# Sequence variants of a minibinder against Orientia acyl carrier protein

Target, Orientia acyl carrier protein: MDKNKKTDELPHTLSHAHDSCSSNKNNTTTLEKKEGSCNSDPDSELKSEIQNEIIDIIADIAKIKDKSIISSDTALSSLGLDSLDQTEMILAIEDKFRHSIPDEVASKLTTIRDIVEYILPYKKALTK

Starting design, a 78-residue minibinder: SNMMRGRTYKLIKIIGQAIIDIGEPTPETIDISNSLSDVRTQYLNTDDEDEIRRLLAEAYVLLKRLKPVVAEVRAAAQ

The two are predicted to dock like this:
């Protein structure tokens, strides 16, 4: 019988990737990233670039001519995207940023800011 | 590789369901359905990552062709 391909599973000891994490947050010092005084914050520029790219993708999919109505606080559900459109949006974002978005994560992304915050750490890793 | 294969599978499924949901066959939806069936057959018969990437791109084109058809059907139903 040919079920042996699964016995050679990944090192299942890795399920312990739960590196605790508690002390967490590093490189993302919780300084004033969410404050309006981020004029020297490199994340602010990168967030704006990511946001603009996402807005372009969404406007194309939803056929929105006036992108100014889309902001970081805009709920994705308010844009009239059905499940086909949302699938297209996620696929386009994955392609643009070269990063896979699991369905569980995608269901939690409710605003454009949520998408930007999810992508930000991976985009930062790429700019290295 | 597994990511690309999973994305292609999911897109094939979603396009197929959208065609079923339209219900009314038209020359365009029939052509999209035939092309999708061809993509699905090739998808099931390959393990080559480059082929799966090509199939994902083809499925994406079918999605883009299908969206205006869905929009027309919904507008006519109102």
């Amino acid at each position: 019988m040919d079920k042996n391909k699964k016995t050679d599973e990944l090192p299942h000891t890795l399920s312990h990737a739960h590196d605790s994490c508690s002390s967490n947050k590093n490189n993302t010092t919780t300084l004033e990233k969410k404050e309006g005084s981020c004029n020297s914050d490199p994340d602010s520029e990168l967030k704006s670039e990511i946001q603009n790219e996402i807005i372009d993708i969404i406007a194309d999919i939803a056929k929105i001519k006036d992108k100014s109505i889309i902001s970081s606080d805009t709920a994705l559900s308010s844009l009239g995207l059905d499940s086909l459109d949302q699938t297209e949006m996620i696929l386009a974002i994955e392609d643009k940023f070269r990063h896979s978005i699991p369905d569980e994560v995608a269901s939690k992304l409710t605003t454009i800011r949520d998408i930007v915050e999810y992508i930000l750490p991976y985009k930062k890793a790429l700019t290295k | 590789s597994n990511m690309m294969r999973g994305r292609t599978y999911k897109l094939i499924k979603i396009i197929g369901q959208a065609i079923i949901d339209i219900g009314e066959p038209t020359p365009e939806t029939i052509d999209i359905s035939n092309s999708l069936s061809d993509v699905r057959t090739q998808y099931l018969n390959t393990d080559d990552e480059d082929e799966i990437r090509r199939l994902l791109a083809e499925a994406y084109v079918l999605l883009k062709r299908l969206k205006p058809v869905v929009a027309e059907v919904r507008a006519a139903a109102q």

The site was a mostly helical, acidic surface of the target, where Asp82, Asp85, Glu88, Glu94 and Asp103 surrounded a patch formed by Leu84, Thr87 and Leu91. Binder helices 1 and 3 covered the patch with largely nonpolar side chains and met the acids with lysines and arginines. All structures and binding outcomes were computed predictions, and none was measured. Each mutant was made from and compared with the working design, the best variant up to that point.

(1) Modeling suggested that mutating binder Arg7 to Tyr, Leu63 to Val and Lys67 to Tyr loosened binding. Arg7 had formed a salt bridge with target Glu94, and Lys67 with Asp85 and Glu88, while Leu63 lay against target Leu84 and Glu88. The mutant could not be placed reliably, so lost charge pairing was only a plausible cause.

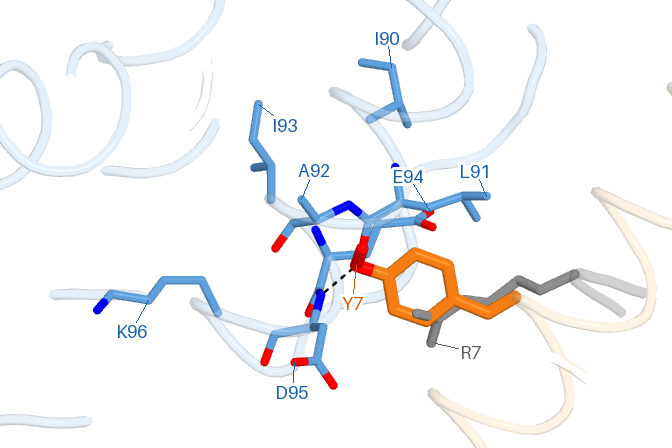
Binder Arg7 to Tyr near target Leu91, Glu94 and Asp95, with the old side chain gray, the new one orange and target residues blue. Here and below, any dashes link polar atoms that lie close in one sampled model; the discussion ignores those that don't recur across predictions.

(2) The Arg7 to Tyr mutation alone hurt predicted binding. Arginine had both rested on target Leu91 and paired with Glu94. No dependable complex emerged, but a rigid, uncharged ring probably made a poor substitute for that flexible chain.

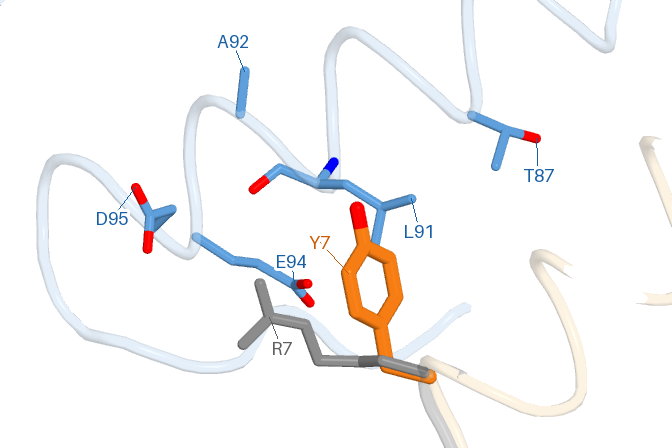
Binder Arg7 to Tyr, overlaid on the earlier pose, near target Leu91 and Glu94.

(3) With Arg7 to Leu, Lys64 to Arg and Lys67 to Gln, affinity was expected to fall. Position 64, previously paired with target Asp60, stayed positive, but the charges facing target Glu94, Asp85 and Glu88 were removed. The binding geometry was uncertain, and the three effects could not be separated.

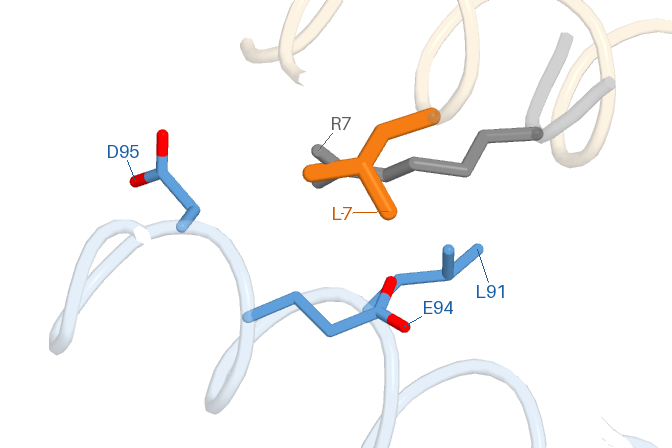
Binder Arg7 to Leu near target Leu91, Glu94 and Asp95.

(4) Given Arg7 to Val, Lys10 to Leu and Leu63 to Phe, the binder's modeled hold loosened. The partners of target Glu94 and Asp103 both became nonpolar, and a bulkier ring replaced the leucine beside target Leu84. Either change may have mattered, as the new contacts were unresolved.

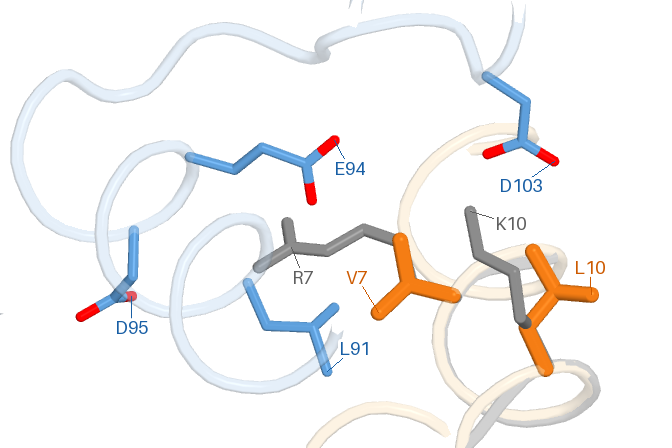
Binder Arg7 to Val and Lys10 to Leu, overlaid on the earlier pose, near target Leu91, Glu94 and Asp103.

(5) For Met3 to Arg, Arg7 to Tyr and Leu63 to Glu, the computed change in binding was a decrease. Met3 had touched target Ser100. Tyr7 was already unfavorable alone, and Glu63 may have added repulsion from target Glu88, although no trustworthy structure showed this.

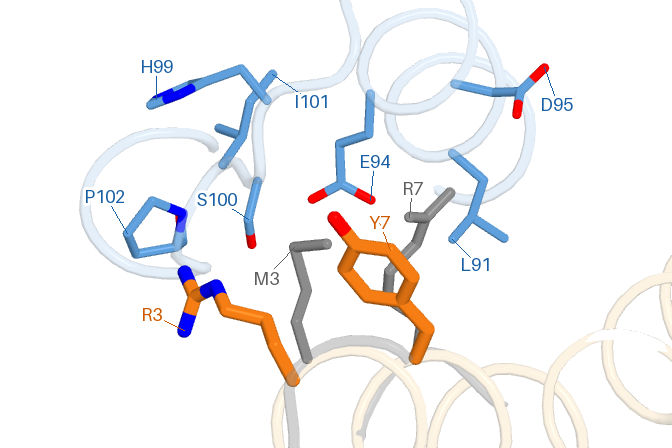
Binder Arg7 to Tyr and Met3 to Arg, overlaid on the earlier pose, near target Leu91, Glu94 and Ser100.

(6) The mutant with Lys10 to Phe, Tyr60 to Glu and Lys64 to Thr was predicted to perform worse than the working design. It lacked the lysines that had paired with target Asp103 and Asp60, and carried an acid where tyrosine had met target Glu88 and Leu91. Its placement was uncertain, but the more negative face probably suited this site poorly.

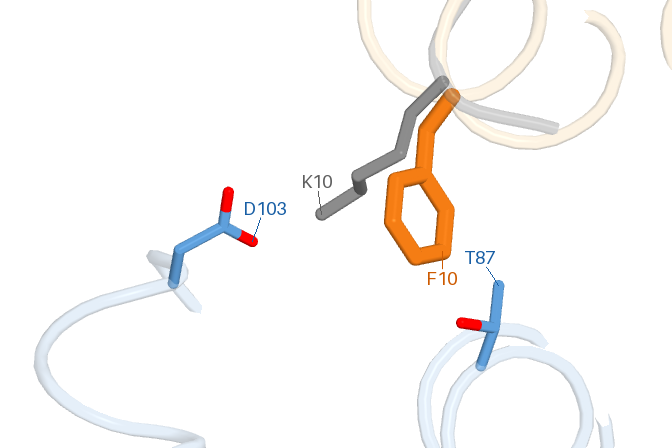
Binder Lys10 to Phe, overlaid on the earlier pose, near target Thr87 and Asp103.

(7) Modeling indicated that Lys10 to His, Tyr60 to Trp and Lys64 to His weakened binding. Histidine, shorter than lysine and mostly neutral, was unlikely to sustain the bridges to target Asp103 and Asp60. Without a reliable complex, the larger ring at position 60 could not be assessed.

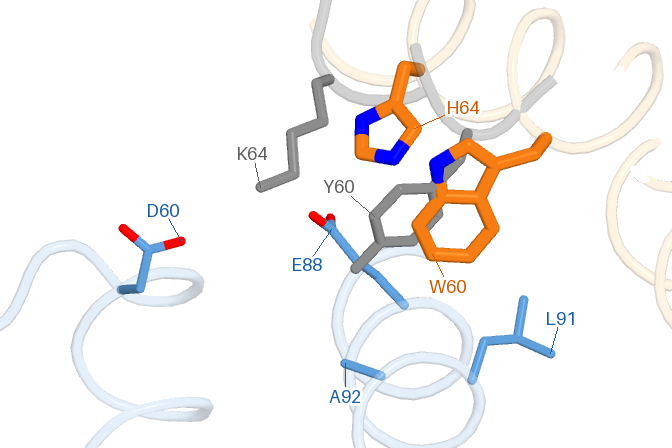
Binder Tyr60 to Trp and Lys64 to His near target Asp60, Glu88 and Leu91.

(8) Changing Lys67 to Arg impaired predicted binding. Besides bridging target Asp85 and Glu88, the lysine had hydrogen-bonded to the backbone of target Ile61. The mutant's orientation was unsettled, but because charge was conserved, side-chain shape appeared to matter here.

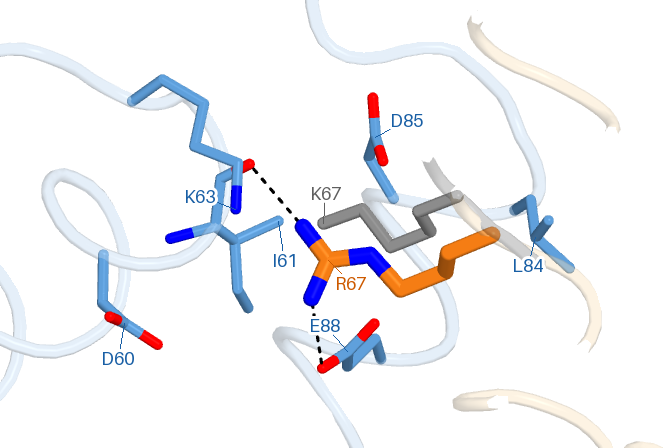
Binder Lys67 to Arg near target Ile61, Asp85 and Glu88.

(9) With Lys13 to Arg, affinity was expected to hold about steady. Neither side chain made a persistent contact with the target, and the starting sequence remained the working design.

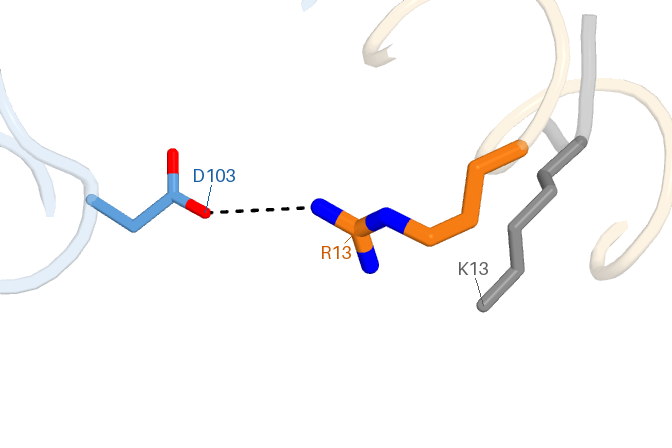
Binder Lys13 to Arg near target Asp103.

(10) Given Arg7 to Met, Lys13 to Arg and Leu66 to Ile, the modeled hold tightened greatly, and this mutant became the working design. The binder shifted on the site. Met7 kept the contact with target Leu91 without the Glu94 bridge, Arg13 paired with target Asp103, and Ile66 grazed target Leu84. Binder Lys10 gave up its Asp103 bridge and now engaged target Leu91, Glu94 and the Ile101 backbone. Binder Ile14 reached target Ser83, while Met3 and Tyr60 left target Ser100 and Glu88, respectively. Since Arg13 alone had been neutral, the gain may have reflected a joint rearrangement of charge partners, and no single mutation could be credited.

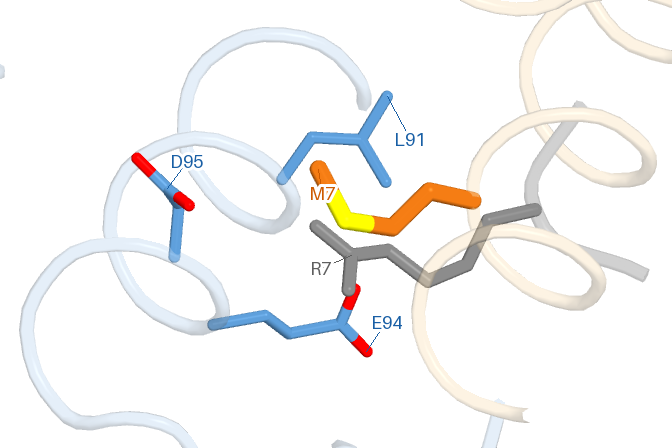
Binder Arg7 to Met near target Leu91, Glu94 and Asp95.

(11) For Leu11 to Val, computed binding showed a large decrease. Valine still touched target Leu91, but the binder moved and its Ile14 lost target Ser83. The shorter, beta-branched side chain probably could not support the same packing.

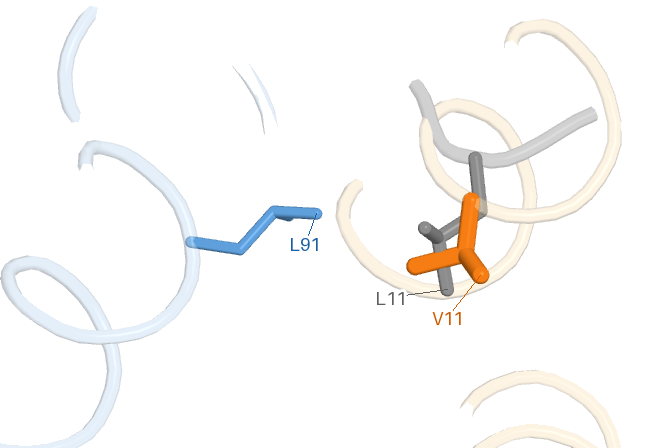
Binder Leu11 to Val beside target Leu91.

(12) The mutant with Ile14 to Val, Tyr60 to Gln and Arg74 to Val was predicted to fare worse than the working design. Val14 kept target Leu84 and Thr87 but not Ser83, position 60 lost a marginal contact with target Leu91, and the bridge from Arg74 to target Asp82 disappeared. Binder Ala18 gained packing against Leu84, while Lys67 lost its packing against Glu88. The missing bridge was a plausible cause but was not tested alone.

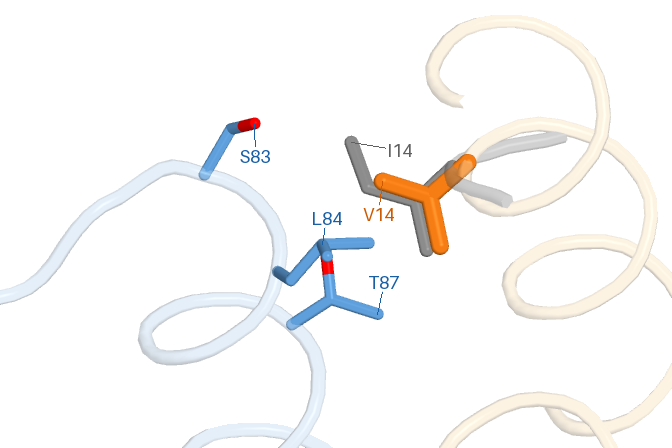
Binder Ile14 to Val near target Ser83, Leu84 and Thr87.

(13) The modeled complex suggested that Val70 to Arg loosened binding. Arginine retained valine's contact with target Leu84 and added salt bridges to Asp82 and Asp85, so the contacts did not explain the decline.

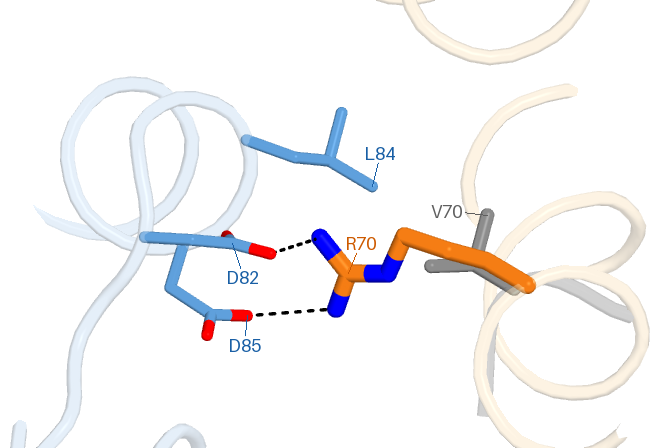
Binder Val70 to Arg near target Asp82, Leu84 and Asp85, with the old binder overlaid on the new pose.

(14) Combining Ile14 to Val, Ile15 to Lys and Tyr60 to Arg hurt predicted binding severely. The binder docked differently, and position 14 lost target Ser83, Leu84 and Thr87. Whereas Ile15 had brushed target Leu84, Lys15 met Leu91, Glu94 and the Ile101 backbone. Arg60 lay on target Leu91 and Ala92 and paired with Asp95. The new salt bridges apparently did not compensate for the lost arrangement.

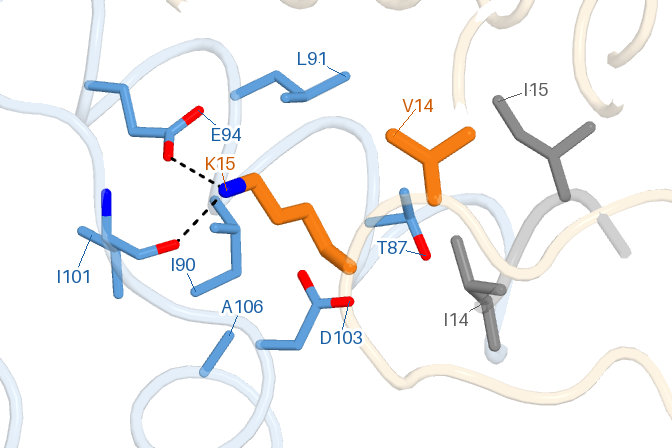
Binder Ile15 to Lys and Ile14 to Val near target Thr87, Leu91, Glu94 and Ile101, with the old binder overlaid on the new pose.

(15) With Ile14 to Leu, affinity was expected to fall sharply. Isoleucine had fitted against target Ser83, Leu84 and Thr87, whereas its isomer gave no credible docking. Leucine branches farther from the backbone and may have crowded the target helix.

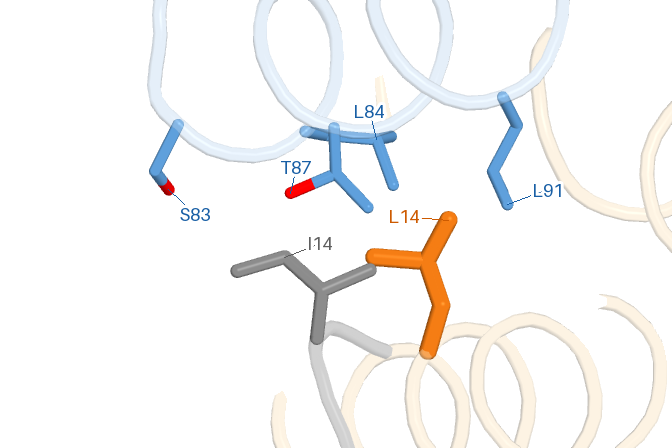
Binder Ile14 to Leu near target Ser83, Leu84 and Thr87.

(16) Given Lys10 to His, the modeled hold loosened greatly. Lysine had laid its aliphatic chain on target Leu91 while its amine reached Glu94 and the Ile101 backbone. The mutant's contacts were uncertain, but histidine probably lacked the necessary reach and charge.

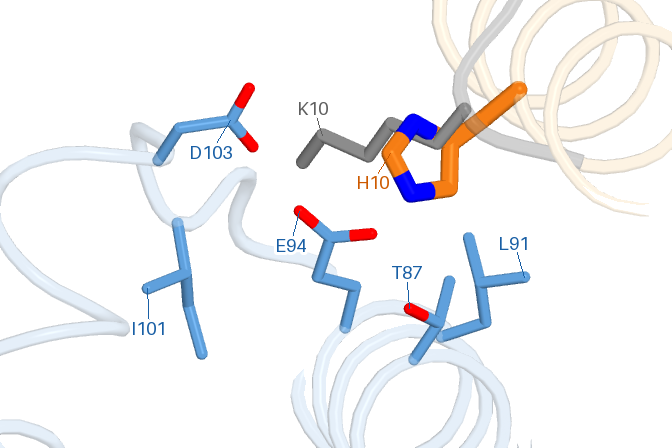
Binder Lys10 to His near target Leu91, Glu94 and Ile101.

(17) For Lys10 to Phe, Leu63 to Asn and Lys67 to Asn, the computed change was a steep decrease in binding. The mutations removed the charges paired with target Glu94, Asp85 and Glu88 and put a polar group in place of the leucine covering target Leu84. Both binding helices were probably compromised, though no reliable complex was obtained.

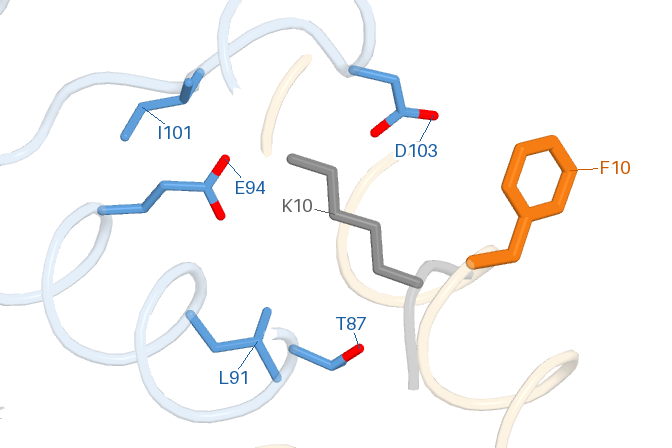
Binder Lys10 to Phe near target Leu91, Glu94 and Ile101.

(18) The Ile14 to Ala mutant was predicted to perform better than the working design and replaced it. Alanine kept only the contact with target Thr87. Binder Ala18 settled against target Leu84, while Lys67 lost its packing on Glu88 but kept that salt bridge. A small, helix-favoring residue may have let helix 1 seat more comfortably.

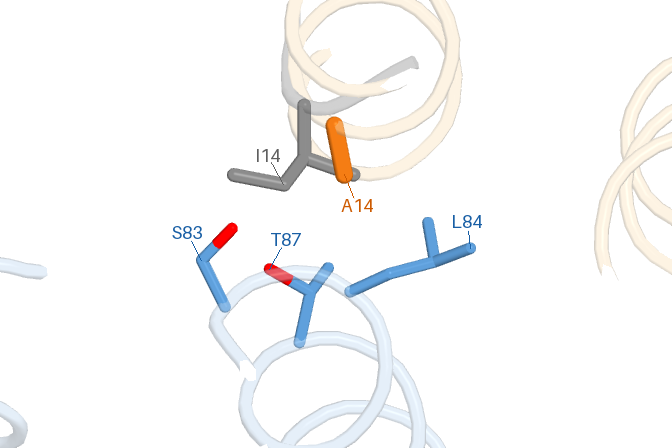
Binder Ile14 to Ala near target Ser83, Leu84 and Thr87.

The best design overall carried Arg7 to Met, Lys13 to Arg, Ile14 to Ala and Leu66 to Ile. Its predicted binding was far better than that of the starting design, and its interface was modeled with confidence.

Final design: SNMMRGMTYKLIRAIGQAIIDIGEPTPETIDISNSLSDVRTQYLNTDDEDEIRRLLAEAYVLLKRIKPVVAEVRAAAQ

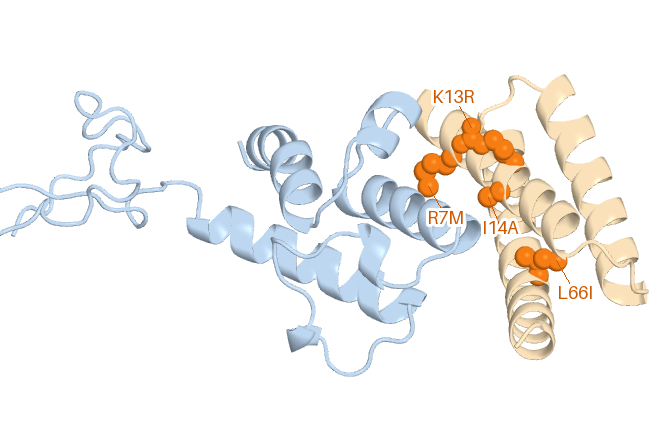
The final complex, with the target pale blue, the binder pale orange and side chains that differ from the start as orange spheres.

The predictions favored nonpolar cover for the target's two leucines, with binder Met7 and Leu11 on Leu91, and Ala18 and Leu63 on Leu84. Between them, a small alanine at binder position 14 best suited target Thr87. Around this patch they favored well-placed positive side chains: binder Lys10 for target Glu94 and the Ile101 backbone, Arg13 for Asp103, Lys67 for Glu88 and Arg74 for Asp82. Single mutants argued against tyrosine at position 7, histidine at 10, valine at 11 and leucine at 14. Arginine at 67 or 70 was also disfavored, suggesting that even on this acidic target, positive charge aided predicted binding only where the side chain also fitted.